# Mutating a minibinder against endoribonuclease YbeY

The target is endoribonuclease YbeY from *Alteromonas mediterranea*.

Target sequence: MTAIIDVQQAFEGEEVISIDIPSPAELELWANAVLKYEGLSDQEVTIRFTDEAESQSLNSEYRGKHKPTNVLSFPFEAPPGIEINLLGDLVICAPVISREAEEQDKQVSDHYAHMTVHGLLHLMGYDHIDDAEAEEMEGKEIDILAQLGIDNPYDADE

Starting binder: DEEELVENIIDKIKDVAFKFIDELAEEEGIDEDDEEAKEQAVESWEAIFARPIRRMIRALKDEYDEEELTEFLEDWVPKELKRIVEYMKRNDR

All structures and changes in binding described here are computed, and none has been checked by experiment.

## Ala41Val

Ala41, in the binder's second helix, only grazes the target's Glu61. How does Ala41Val affect binding?

Favourably: predicted binding improves, and this variant becomes the template, the design on which further trials build. Valine rests against the target's Ser57 and Glu61, probably filling space that alanine leaves empty.

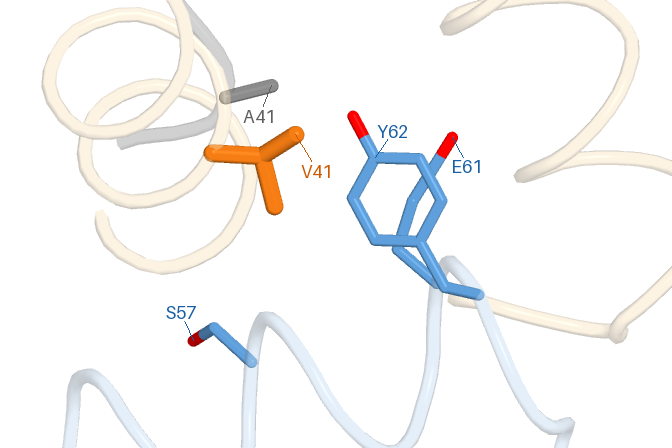
Ala41Val near the target's Ser57, Glu61 and Tyr62, with the old side chain gray, the new one orange and target residues blue. Each close-up shows one of several predicted models, with close polar atoms joined by dashes; only those that persist from model to model count as bonds in the text.

## Phe72Tyr

Phe72, in the binder's third helix, lies against the target's Pro79. Does binding drop with Phe72Tyr?

No, it holds about steady in the prediction, so the template stays. Tyrosine keeps the ring against Pro79, and its hydroxyl appears to add nothing useful.

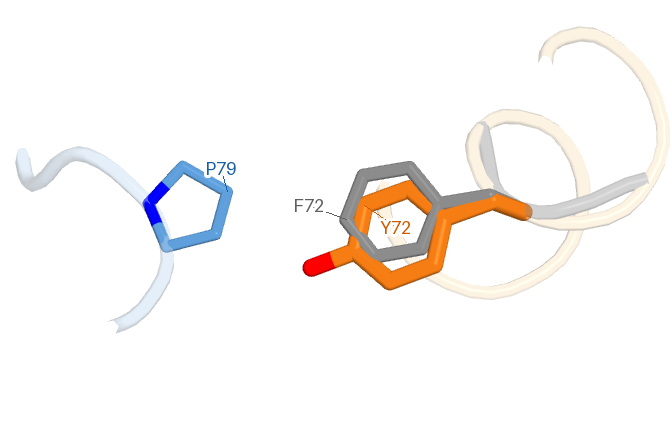
Phe72Tyr beside the target's Pro79.

## Val41Ile

The template's Val41 touches the target's Ser57 and Glu61. Does binding rise after Val41Ile?

No, computed binding stays essentially flat, and valine is retained. Isoleucine meets the same two residues, suggesting that valine is already large enough.

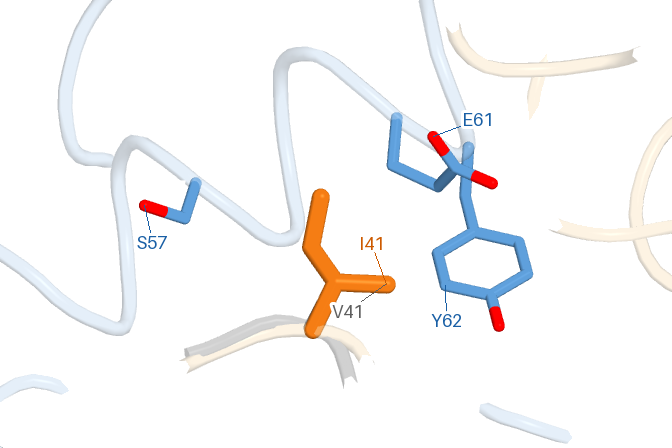
Val41Ile with the target's Ser57, Glu61 and Tyr62.

## Glu46Ile + Ile48Leu + Leu81Ile

The binder's Ile48 sits against the target's Leu58, Phe74, Asp89 and Val91, while Glu46 and Leu81 make no lasting contact. Would Glu46Ile + Ile48Leu + Leu81Ile strengthen binding?

No, it is predicted to weaken greatly, and the template stands. The variant cannot be placed reliably on the target, so there are no new contacts to interpret and no single mutation can be blamed.

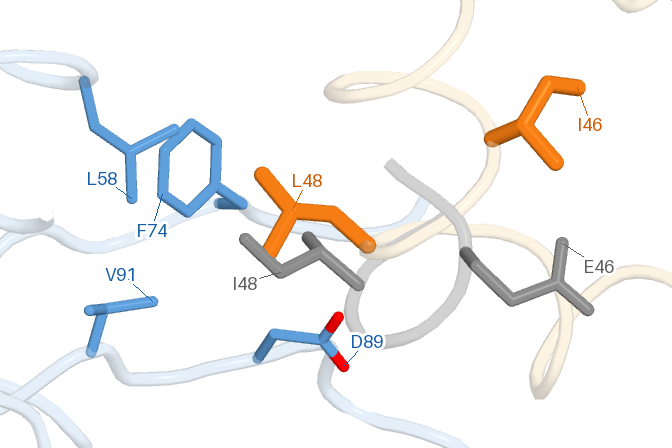
Ile48Leu and Glu46Ile, shown with the target's Leu58, Phe74, Asp89 and Val91.

## Asp33Val + Ile84Asn + Lys89Gln

In the binder's third helix, Ile84 touches the target's Phe74 and Lys89 its Arg63; the binder's loop residue Asp33 has no regular partner. Would you expect Asp33Val + Ile84Asn + Lys89Gln to loosen the hold?

Yes, the modelled hold loosens, and the set is discarded. Asn84 meets the target's Tyr62 and Phe74, Gln89 hydrogen-bonds to the Tyr62 backbone, and Val33 makes no steady contact. The binder's Leu24, Glu28 and Ile30 each lose a contact. A polar amide may suit those aromatic rings poorly, though this trial cannot separate the causes.

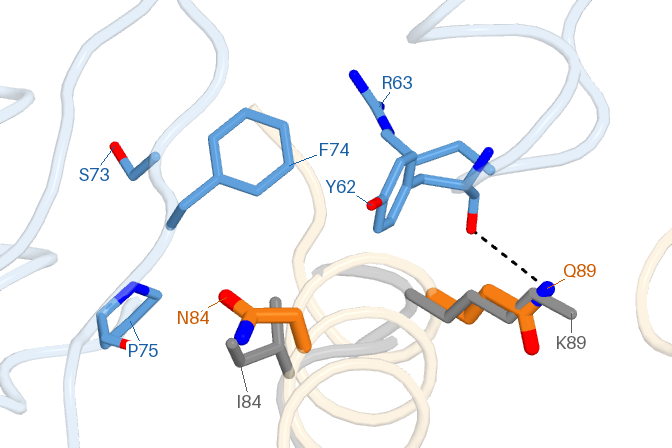
Ile84Asn and Lys89Gln with the target's Tyr62, Arg63, Ser73, Phe74 and Pro75.

## Glu80Lys

The binder's Glu80 hydrogen-bonds to the backbone of the target's Glu77. Would you keep Glu80Lys or drop it?

Drop it: predicted binding suffers badly, and no dependable bound structure emerges. Glutamate can accept a hydrogen bond from a backbone NH and lysine cannot, so the charge reversal probably removes an anchor.

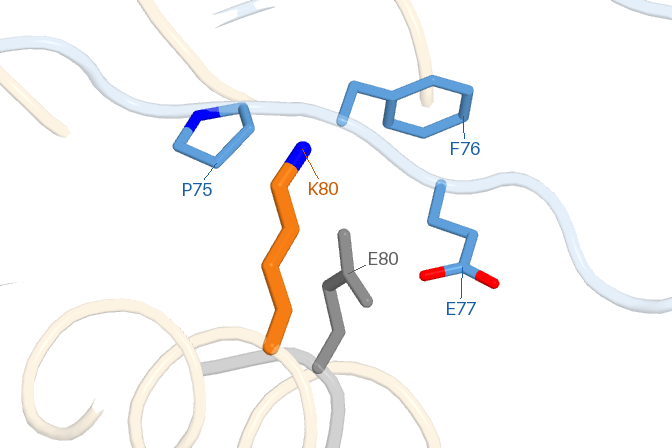
Glu80Lys overlaid on the template's pose, near the target's Pro75, Phe76 and Glu77.

## Met88His

The binder's Met88 nestles among the target's Tyr62, Arg63, Leu72 and Phe74. What does Met88His do to binding?

The predicted effect is unfavourable, so methionine stays. Histidine keeps Tyr62 and Arg63 and hydrogen-bonds to the target's Ser73 backbone, but gives up Leu72 and Phe74. The binder's Leu24, Glu28 and Ile30 again lose contacts. The rigid ring may fit less easily than a flexible chain.

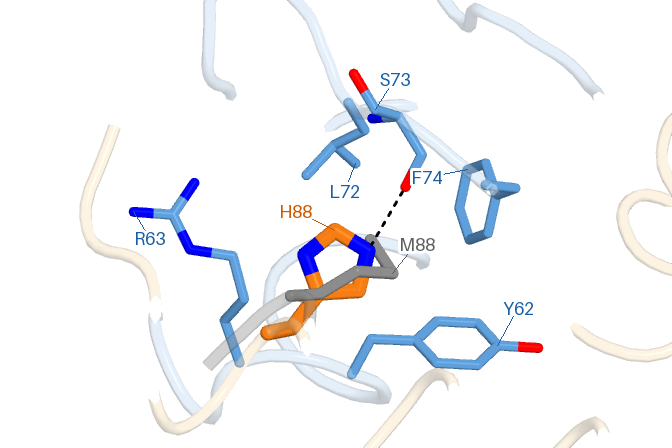
Met88His among the target's Tyr62, Arg63, Leu72, Ser73 and Phe74.

## Gln40Ile + Met88Asn

The binder's Gln40 leans on the target's Glu54, and Met88 still touches its Tyr62, Arg63, Leu72 and Phe74. Does binding drop with Gln40Ile + Met88Asn?

No, computed binding climbs, and this becomes the template. Ile40 covers the target's Ser57 and Glu61, which Val41 lets go. Asn88 touches the target's Tyr62 and Arg63 and hydrogen-bonds to its Ser73 backbone. Histidine did the same, so that bond alone does not explain the gain. Asparagine's smaller size, the nonpolar Ile40, or both may be responsible.

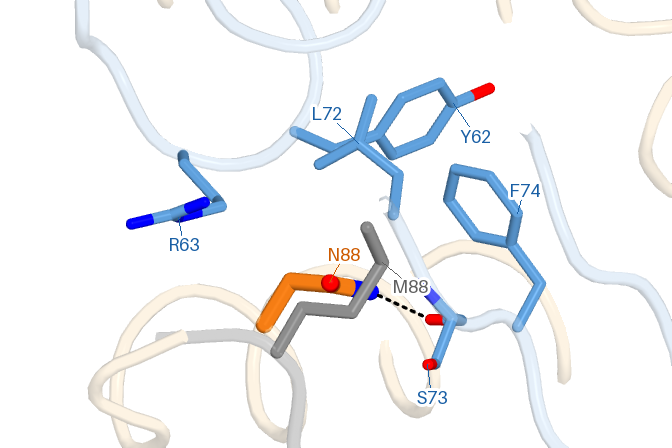
Met88Asn among the target's Tyr62, Arg63, Leu72, Ser73 and Phe74.

## Ile21Leu + Trp45Thr + Ile48Leu

In this template, Ile21 brushes the target's Glu61 and Tyr62, Trp45 has no consistent partner, and Ile48 touches the target's Tyr62 and Phe74. Does binding rise after Ile21Leu + Trp45Thr + Ile48Leu?

Yes, it is predicted to rise, and all three enter the template. On the target, Leu21 meets Glu61, Thr45 hydrogen-bonds to Tyr62, and Leu48 reaches Arg48, Phe74, Asp89 and Val91. The binder's Val41 now contacts Ser57 and Leu58. Shedding the bulky tryptophan may let the second helix settle, but the credit cannot be divided. Leucine at 48 is evidently acceptable here, despite the earlier set that included it.

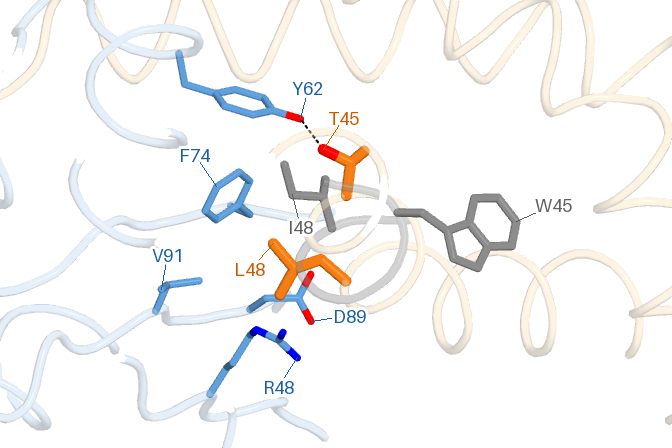
Ile48Leu and Trp45Thr with the target's Arg48, Tyr62, Phe74, Asp89 and Val91.

## Arg83Leu + Asn88Ala

The binder's Arg83 forms a salt bridge with the target's Glu77 and a hydrogen bond to its Pro75 backbone. Asn88 touches the target's Arg63 and bonds to its Ser73 backbone. Would Arg83Leu + Asn88Ala make binding stronger?

No, the model has it weakening sharply, and neither is kept. Leu83 hardly reaches Pro75 or Glu77, and Ala88 retains only Arg63. Neither side chain can hydrogen-bond, so the lost polar links are the likely cost, in unknown shares.

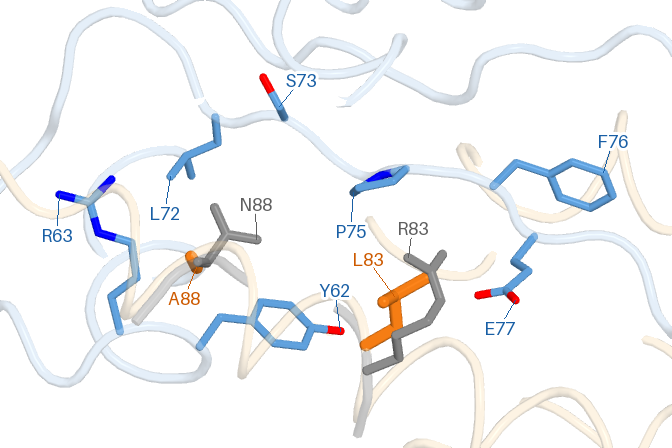
Asn88Ala and Arg83Leu with the target's Tyr62, Arg63, Leu72, Ser73, Pro75, Phe76 and Glu77.

## Ser44Thr + Ile84Asn

The binder's Ser44 hydrogen-bonds to the target's Glu54 and touches its Leu58, while Ile84 lies against its Tyr62 and Phe74. Would you expect Ser44Thr + Ile84Asn to loosen the hold?

Yes, the predicted hold loosens, leaving the template unchanged. Thr44 preserves serine's contacts and adds the target's Arg48, and Asn84 still meets both rings. Asn84 has now appeared in two weaker variants, hinting that the rings prefer a nonpolar neighbour, though it is never tested alone.

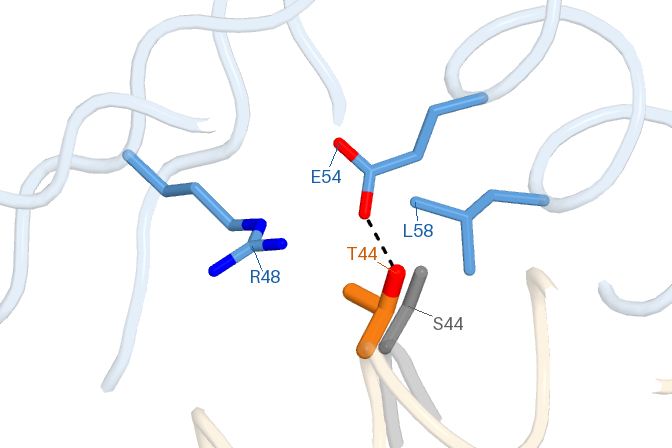
Ser44Thr with the target's Arg48, Glu54 and Leu58.

## Arg55Lys + Val85Leu

The binder's Arg55 pairs with the target's Glu44 and touches its Ile84; the binder's Val85 rests on the target's Tyr62. Would you keep Arg55Lys + Val85Leu or drop it?

Drop it, as computed binding suffers. Lys55 keeps the salt bridge and also reaches the target's Leu86, while Leu85 only skims its Glu61 and Tyr62. Poorer packing at Tyr62 is a plausible cause, though lysine may also replace arginine imperfectly.

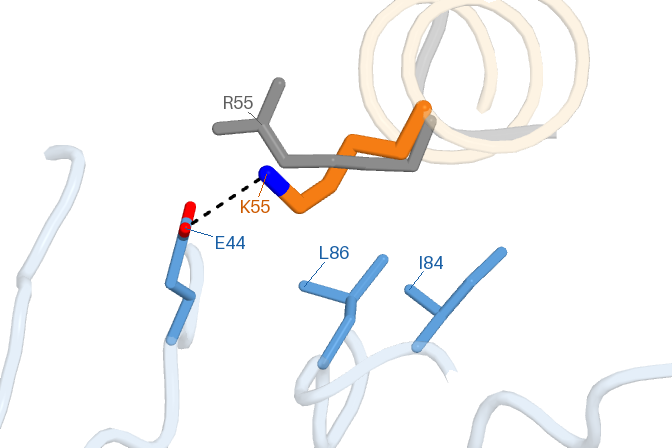
Arg55Lys with the target's Glu44, Ile84 and Leu86.

## Asp33Val + Lys89Gln + Asp92Ala

The binder's Lys89 touches the target's Arg63, Asp92 forms a salt bridge with that same arginine, and Asp33 has no stable contact. How does Asp33Val + Lys89Gln + Asp92Ala affect binding?

Very unfavourably, by prediction, so the template stays. Gln89 still touches Arg63, Ala92 scarcely does, and Val33 finds no partner. The binder's Ile30 loses the target's Ser60 and Glu61, and Val41 loses its Leu58. Either the missing salt bridge or a disturbed loop around binder position 33 could contribute.

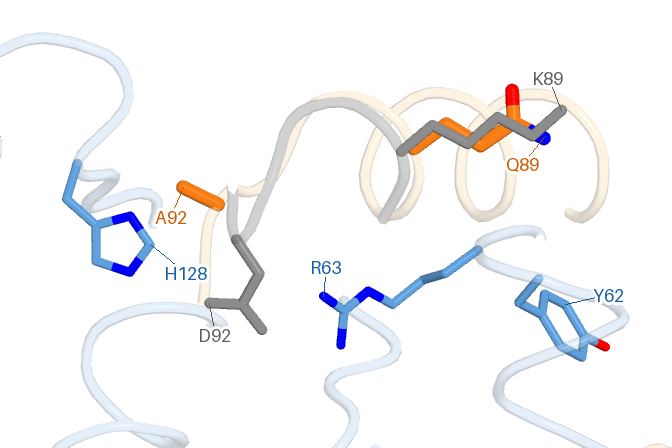
Lys89Gln and Asp92Ala with the target's Tyr62, Arg63 and His128.

## Leu24Met + Ala25Asn + Lys89Arg

In the binder's first helix, Leu24 rests on the target's Glu61 and Ala25 grazes it; Lys89 touches the target's Arg63. Does binding drop with Leu24Met + Ala25Asn + Lys89Arg?

Yes, modelled binding drops, and the set is rejected. Asn25 hydrogen-bonds to Glu61, and Arg89 to the target's backbone at Glu61 and Tyr62. However, the binder's Met24, Leu21 and Ile30 all lose hold of Glu61, and its Arg93 comes near the like-charged Arg63. The new bonds apparently do not repay these costs.

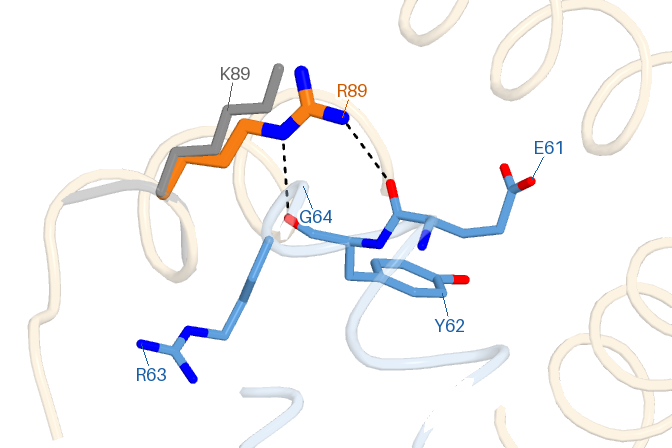
Lys89Arg with the target's Glu61, Tyr62, Arg63 and Gly64.

## Asp92Ala

Near the binder's C-terminus, Asp92 forms a salt bridge with the target's Arg63. Does binding rise after Asp92Ala alone?

No, predicted binding stays about level, and the template is retained. Alanine makes only faint contact with Arg63, so the salt bridge seems dispensable. The earlier large loss therefore probably involves Asp33Val, Lys89Gln or their combination with Asp92Ala.

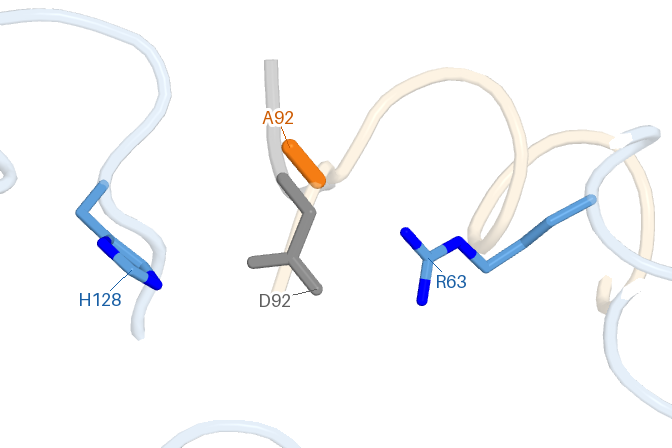
Asp92Ala with the target's Arg63 and His128.

## The resulting design

The best design carries Ile21Leu + Gln40Ile + Ala41Val + Trp45Thr + Ile48Leu + Met88Asn. It is predicted to bind far better than the starting binder, with a confidently modelled interface.

Its sequence: DEEELVENIIDKIKDVAFKFLDELAEEEGIDEDDEEAKEIVVESTEALFARPIRRMIRALKDEYDEEELTEFLEDWVPKELKRIVEYNKRNDR

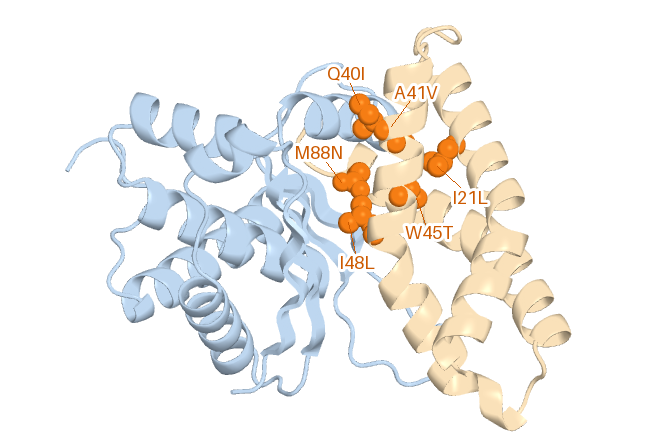
The final complex, with the target pale blue, the binder pale orange and side chains that differ from the start as orange spheres.

## What does YbeY want from a binder?

The predictions favor nonpolar side chains along the target's helix from Glu54 to Tyr62, supplied by the binder's Leu21, Leu24, Ile30, Ile40 and Val41. At position 41, valine beats alanine and isoleucine adds nothing. The binder's Leu48, Ile84 and Val85 cover the target's Phe74 and Tyr62 between them, while Pro52, Met56 and Trp76, never mutated, cover its Phe76.

They also favor well-placed polar groups: a hydrogen-bond acceptor at binder position 80 for the Glu77 backbone, arginine at 83 for Glu77 and Pro75, a small amide at 88 for the Ser73 backbone, and hydroxyls at 44 and 45 for Glu54 and Tyr62. The binder's Arg51 and Arg55 answer the target's acidic Asp6 and Glu44. Most of these assignments rest on contacts or grouped mutations, whereas single mutations show that positions 72 and 92 tolerate some change.

The clearest things to avoid in the binder are lysine at 80 and histidine at 88. With less certainty, the predictions also disfavor asparagine at 84, removing the polar groups at 83 and 88 together, combining Asp33Val with Lys89Gln, and trading packing around the target's Glu61 for extra hydrogen bonds.